# Editing a nanobody against a bacterial BON domain-containing protein

The target was a BON domain-containing protein from bacteria.

Target sequence: MVVGGAAGGGYYVGKDQRSVGQISDDTAITARINSHYLRDPDIKSRDIDVDTYQGVVTLHGTVPSTQALGRAIAIAKATKGVKQVVSKLSVAPGQ

Starting nanobody, numbered sequentially along the chain: QVQLVESGGGLVQAGGSLRLSCAASGSTSGYIVMGWYRQAPGKQRELVATIEDDGDIEYADSVKGRFTISRDNAKNTVYLQMNSLKPEDTAVYYCRHGIIRGNRGYSYWGQGTQVTVSS

Predicted complex (target, then binder):
């Protein structure tokens, strides 16, 4: 059984064991993190994919510097409902 | 694709008021975060106020109590009421429309409108 996880995408390859309530909570966390990214004048939110599963946030994509990397992770960690942040972000200067 | 049109800027004396408007057109489906930012000559762009679809509002400390952000959902328009204006509020004001769609946030910026506050 393969079910899409976060809102607007099927990021999970494999079985999604979450209830509807867990999916709703994870979708809210993704939205909160993206809202914080959008508010930050130095974060390029379009370059970061925010995928939340059972309170665990995985960040995919690129950032232009190590400073931006640190800030993106810090914002995610500080967001209400987040249990853990897994960064798969790459630093790609000039982006 | 979202296009933003700002209006309402201009020249005003200290203590005066202005109301900025920003109308969005194009594809706007998703969770919306609208906001106003400003940039004075030689300075970095700074957040002034934001409003989200759920009604959550944030202001910069320098404008709290003087500026009010609001929106008209039917017109997809965000407003900034600026009261008790000071010379230090002089800047180009930019509208930003943020759309959260799936796992990403997308930002769209207006061209800016000049606000000049004379003493």
């Amino acid at each position: 059984m393969v079910v899409g996880g976060a809102a607007g995408g099927g990021y999970y390859v494999g079985k999604d064991q979450r209830s509807v309530g867990q999916i709703s909570d994870d979708t809210a966390i993704t939205a909160r993190i993206n809202s914080h990214y959008l508010r930050d004048p130095d974060i390029k939110s379009r370059d970061i994919d925010v995928d939340t599963y059972q309170g665990v946030v995985t960040l995919h994509g690129t950032v232009p510097s190590t400073q931006a990397l640190g800030r993106a992770i810090a914002i995610a960690k500080a967001t209400k409902g987040v249990k853990q942040v897994v960064s798969k972000l790459s630093v790609a200067p000039g982006q | 694709q979202v296009q933003l049109v700002e209006s309402g800027g201009g020249l005003v004396q200290a203590g005066g008021s202005l109301r900025l408007s920003c109308a969005a057109s194009g594809s706007t489906s998703g969770y919306i975060v609208m906001g106003w930012y400003r940039q004075a000559p030689g300075k970095q762009r700074e957040l002034v106020a934001t409003i989200e679809d759920d009604g959550d509002i944030e202001y910069a400390d320098s404008v709290k109590g003087r500026f009010t952000i609001s929106r008209d959902n039917a017109k997809n328009t965000v407003y900034l009421q600026m009261n008790s204006l000071k010379p230090e509020d002089t800047a180009v004001y930019y509208c930003r429309h943020g759309i959260i769609r799936g796992n990403r946030g997308y930002s769209y910026w207006g061209q800016g409108t000049q606000v000049t506050v004379s003493s």

All structures and outcomes here were computed, not measured, and real binding may differ.

## CDR3 and the target's helices

The first trial put phenylalanine in place of the binder's Tyr106, which lay against the target's Arg46. Introducing it kept the predicted affinity about the same, and the starting design remained the baseline. The ring still met Arg46, so the hydroxyl seemed dispensable.

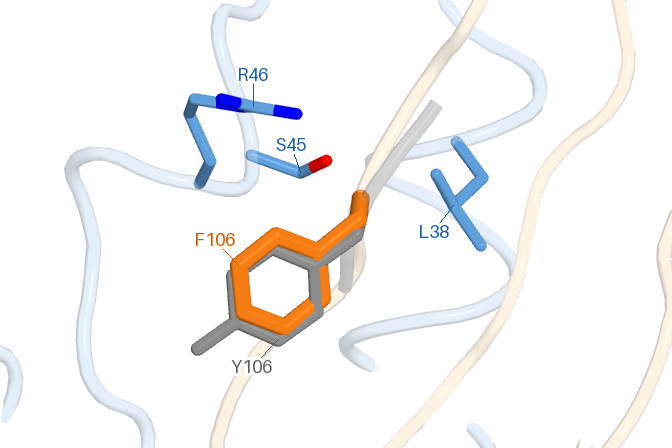
Phenylalanine in place of Tyr106 near the target's Leu38, Ser45 and Arg46, with the old side chain gray, the new one orange and target residues blue. Throughout, dashed lines are the polar contacts of just the one model drawn; the description keeps to bonds found in a majority of the models.

Next came valine in place of Ile100, which rested on the target's Ala31, Asn34, Ser35 and Leu38. Relative to the baseline, this strengthened the predicted association and was carried forward. Valine gave up Leu38 but held the rest, and the binder's Tyr37 gained packing against the target's Arg39. The shorter side chain may have seated more comfortably on the helix.

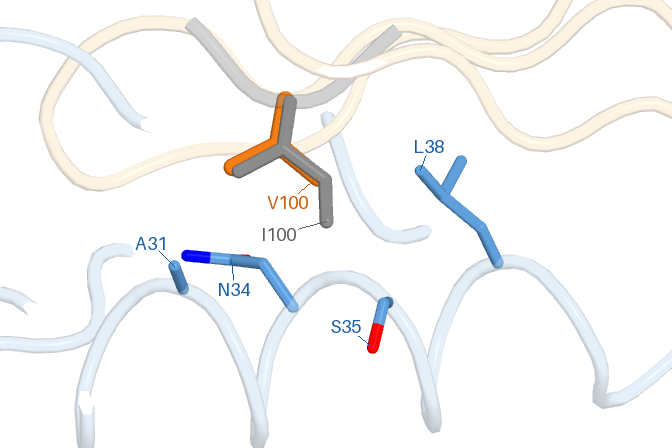
Valine in place of Ile100, with the target's Ala31, Asn34, Ser35 and Leu38.

Aspartate was then tried in place of Ser107, which only grazed the target's Leu38 and Ser45. Benchmarked against the baseline, the variant ranked far higher for predicted binding and became the new baseline. Asp107 packed against Leu38 and engaged the target's Arg46 through both a backbone hydrogen bond and a salt bridge, either of which might have steadied the loop.

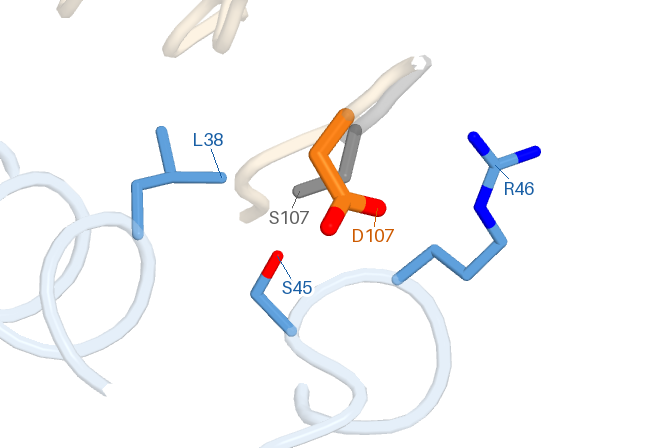
Aspartate in place of Ser107, with the target's Leu38, Ser45 and Arg46.

One trial combined leucine in place of Met34, a CDR1 residue without lasting target contact, and methionine in place of Arg96, which packed against the target's Leu38 and hydrogen-bonded to the backbone of Leu38 and Asp40. Introducing the pair raised the predicted affinity, and both were kept. Leu34 stayed off the interface and Met96 merely brushed Leu38. The binder's Val33 gained contact with the target's Arg39, while Asp107 lost Leu38. These contacts do not readily explain the gain, and neither edit can be credited alone.

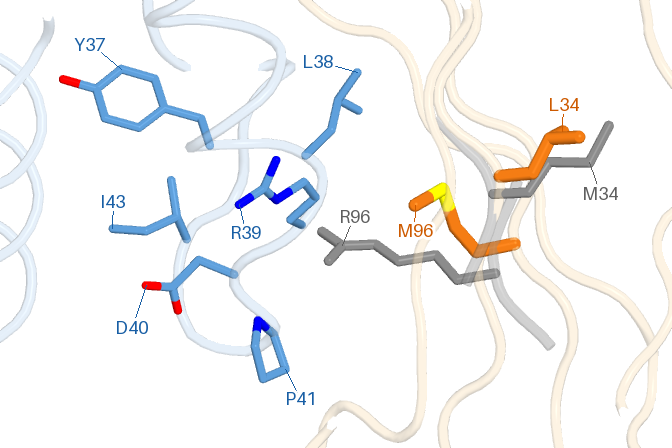
Methionine in place of Arg96 and leucine in place of Met34, with target residues including Leu38, Arg39 and Asp40.

Arginine in place of Tyr106 changed the side chain lying against the target's Arg46. The modelled association weakened greatly relative to the baseline. The edit removed the ring and brought two positive charges together, both plausible costs.

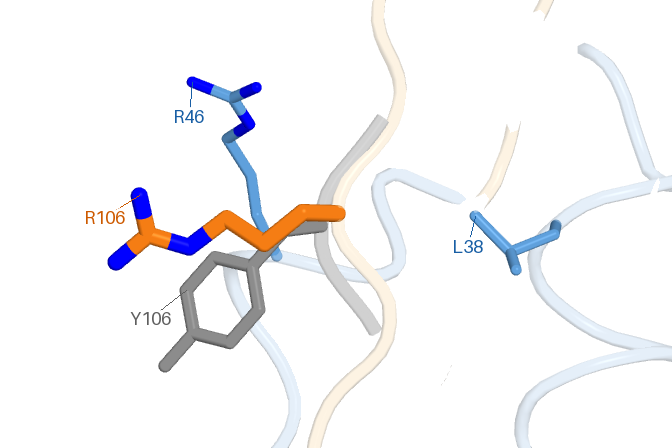
Arginine in place of Tyr106, with the target's Leu38 and Arg46.

Valine was tried in place of Gly98, which had only fleeting contact with the target's Leu38. The variant ranked far below the baseline for predicted binding. Val98 met the target's Ser35, but the nanobody shifted, and its Val33 and Tyr37 lost contacts with the target's Arg39. The original pose probably had no room for a branched side chain here.

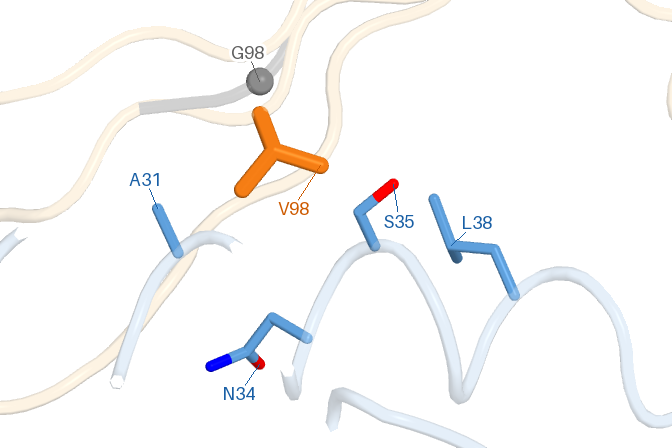
Valine in place of Gly98, with the old binder laid onto the new pose beside the target's Ala31, Asn34, Ser35 and Leu38.

## Around the target's Arg46 and Arg39

Alanine in place of Asp107 altered the residue that held the target's Arg46 by a salt bridge and a backbone hydrogen bond. Introducing it left the predicted affinity about level, and aspartate stayed. Ala107 retained only the hydrogen bond, suggesting that this bond, which serine had lacked, mattered more than the charge.

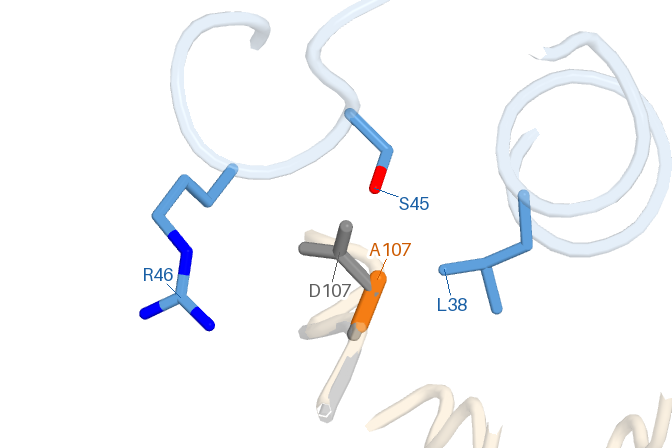
Alanine in place of Asp107, with the target's Leu38, Ser45 and Arg46.

Tyrosine in place of Asp107 was then paired with glutamine in place of Arg104, which hydrogen-bonded to the backbone of the target's Arg46 and lay against its Asp49. Relative to the baseline, the predicted association was much weaker. No reliable binding arrangement emerged, and either edit could have been responsible.

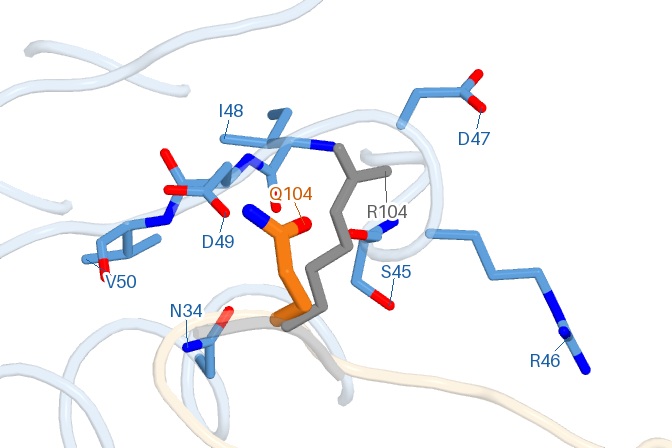
Glutamine in place of Arg104, with the variant laid onto the earlier pose beside the target's Arg46 and Asp49.

In CDR2, tryptophan was put in place of Glu52, which formed a salt bridge with the target's Arg39. Benchmarked against the baseline, it ranked far lower for predicted binding. Trp52 packed against the target's Ser35 and Arg39, but the salt bridge disappeared, as did contacts from the binder's Val33 and Tyr37. The large neutral ring probably both removed an attraction and crowded its neighbours.

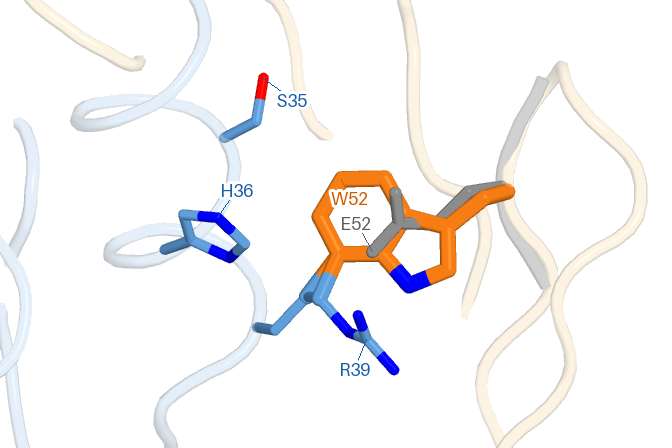
Tryptophan in place of Glu52, with the old binder laid onto the new pose beside the target's Ser35, His36 and Arg39.

Tryptophan was also tried in place of Asp107, the partner of the target's Arg46. Introducing it sharply lowered the predicted affinity, and the binder's placement became uncertain. Since alanine had been tolerated, bulk was a likelier cause than lost charge.

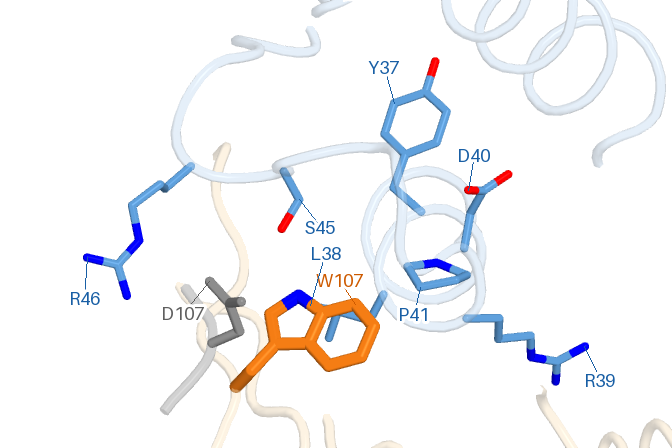
Tryptophan in place of Asp107, with target residues including Leu38, Ser45 and Arg46.

Histidine in place of Arg104 shortened the side chain that reached the target's Asp49 and the backbone of its Arg46. This weakened the modelled association relative to the baseline. His104 still lay against Asp49 but made no hydrogen bond to Arg46, probably for lack of reach.

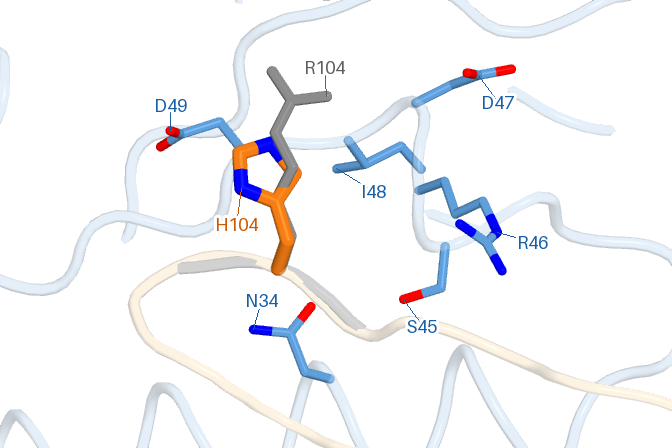
Histidine in place of Arg104, with the target's Ser45, Arg46 and Asp49.

The next trial joined aspartate in place of Glu58, another salt-bridge partner of the target's Arg39, with serine in place of Tyr106, beside the target's Arg46. The variant ranked well below the baseline for predicted binding, a large drop. Asp58 scarcely reached Arg39. Ser106 still touched Arg46, but the binder's Val100 lost the target's Ala31 and Ser35. The shorter acid, the missing ring or both may have been responsible.

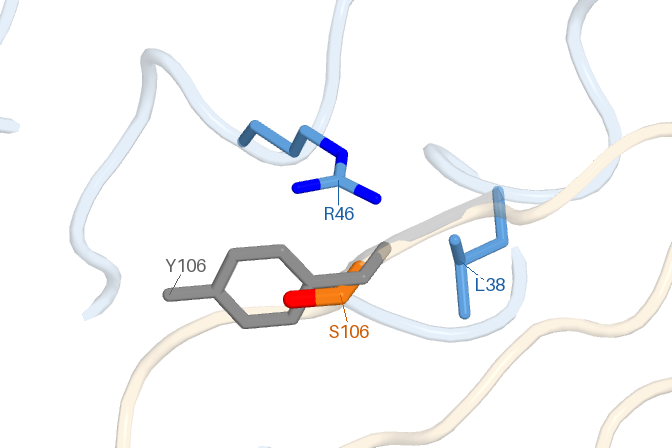
Serine in place of Tyr106, with the target's Leu38 and Arg46.

Aspartate in place of Tyr106 set a negative charge where the ring had met the target's Arg46. Introducing it greatly lowered the predicted affinity. No salt bridge formed, and the binder's Asn103 and Arg104 stopped packing against the target's Asp49. With both charges faring poorly and phenylalanine tolerated, the aromatic ring appeared to be what counted.

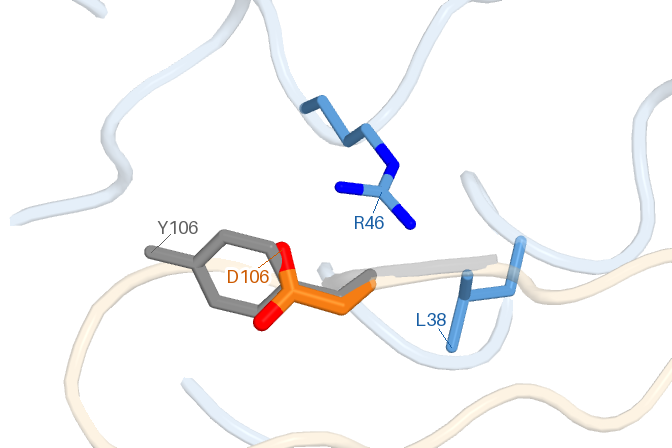
Aspartate in place of Tyr106, with the target's Leu38 and Arg46.

## The CDR3 backbone, CDR2 and the target's strand

Tyrosine was placed at two sites together. One was Asp56, salt-bridged to the target's Arg39, and the other Gly105, whose backbone hydrogen-bonded to the target's Asn34, Ser45 and Arg46. Relative to the baseline, the predicted association weakened greatly. The nanobody moved, with Tyr56 meeting the target's Arg32 and Lys80 and Tyr105 its Ala31, Asn34 and Leu38. This new packing apparently could not replace the lost polar bonds, though the two edits' effects could not be separated.

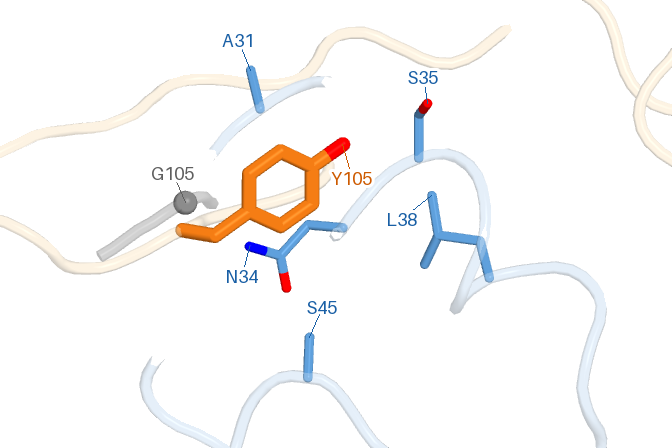
Tyrosine in place of Gly105, with the old binder laid onto the new pose beside the target's Ala31, Asn34, Leu38 and Ser45.

Alanine in place of Gly105 added just a methyl group to that hydrogen-bonded stretch of backbone. Benchmarked against the baseline, it ranked lower for predicted binding. Ala105 packed against the target's Asn34 and Leu38 and kept the bond to Ser45, but lost those to Asn34 and Arg46. Even a methyl seemed to hinder the backbone's close approach.

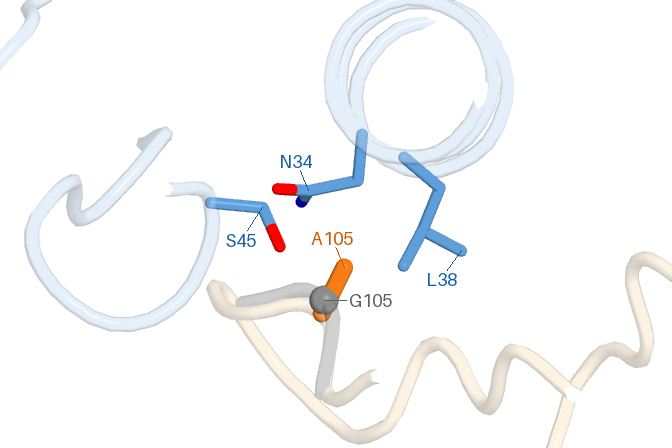
Alanine in place of Gly105, with the target's Asn34, Leu38 and Ser45.

Glycine in place of Arg104 removed the side chain that spanned the target's Arg46 and Asp49. Introducing it lowered the predicted affinity by a large margin. Gly104 hardly touched the target, and the binder's Asn103 and Tyr106 lost packing too. Arginine probably supported the surrounding loop, a role histidine had partly filled.

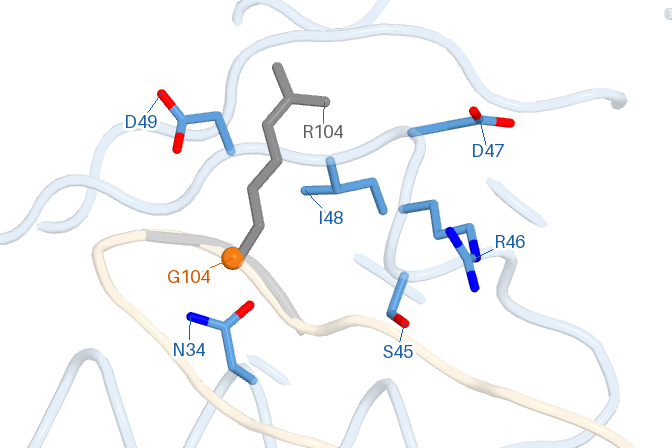
Glycine in place of Arg104, with the target's Asn34, Arg46, Ile48 and Asp49.

Glutamate in place of Asp56 lengthened an acid paired with the target's Arg39. The predicted association was essentially unaltered, and the baseline stood. The salt bridge persisted, so either length seemed adequate.

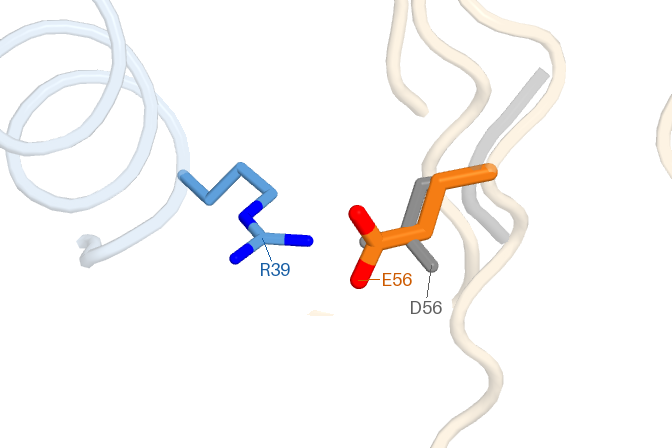
Glutamate in place of Asp56, with the target's Arg39.

Phenylalanine in place of Asn103 was combined with leucine in place of Tyr108. Asn103 had hydrogen-bonded to the target's Asp49 and, through its backbone, to Asn34 and Val50, while Tyr108 only skimmed the target's Arg46. The variant ranked far lower than the baseline for predicted binding. Phe103 kept the backbone bonds and packed against the target's Gly9 and Asp49, but lost the hydrogen bond to Asp49. Leu108 made no lasting contact. The lost bond was a plausible cause, although neither edit was tested alone.

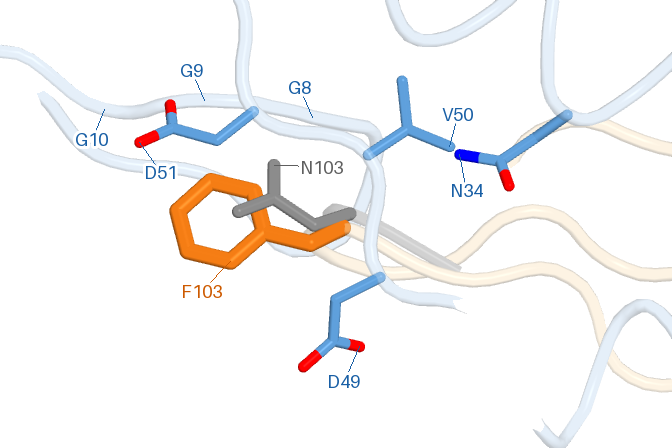
Phenylalanine in place of Asn103, with target residues including Gly9, Asn34, Asp49 and Val50.

## The whole interface

The best design carried leucine in place of Met34, methionine in place of Arg96, valine in place of Ile100 and aspartate in place of Ser107. Its predicted binding was far better than that of the starting nanobody, and its interface was modelled with confidence.

Final sequence: QVQLVESGGGLVQAGGSLRLSCAASGSTSGYIVLGWYRQAPGKQRELVATIEDDGDIEYADSVKGRFTISRDNAKNTVYLQMNSLKPEDTAVYYCMHGIVRGNRGYDYWGQGTQVTVSS

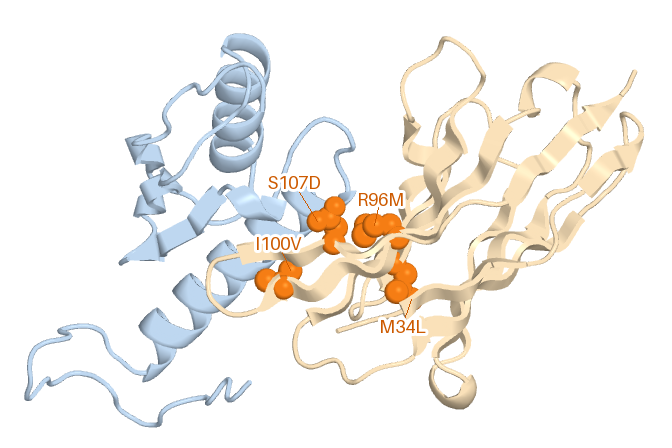
The final complex, with the target pale blue, the binder pale orange and side chains that differ from the start as orange spheres.

The predictions favor a binder that surrounds the target's Arg39 with acids, namely Glu52, Glu58 and either aspartate or glutamate at 56, supported by its own Val33 and Tyr37. On the target's helix around Ala31 to Leu38, they favor compact binder residues, with valine at 100 and glycine at 98.

Along the target's Ser45 to Val50, the modelled interface relies heavily on CDR3 backbone hydrogen bonds. The binder appears best served by a polar Asn103, a long Arg104, glycine at 105, an aromatic ring at 106, and aspartate or alanine at 107. The predictions argue against added side chains at 98 and 105, tryptophan at 52 or 107, a shorter residue at 104, and either charge in place of the ring at 106.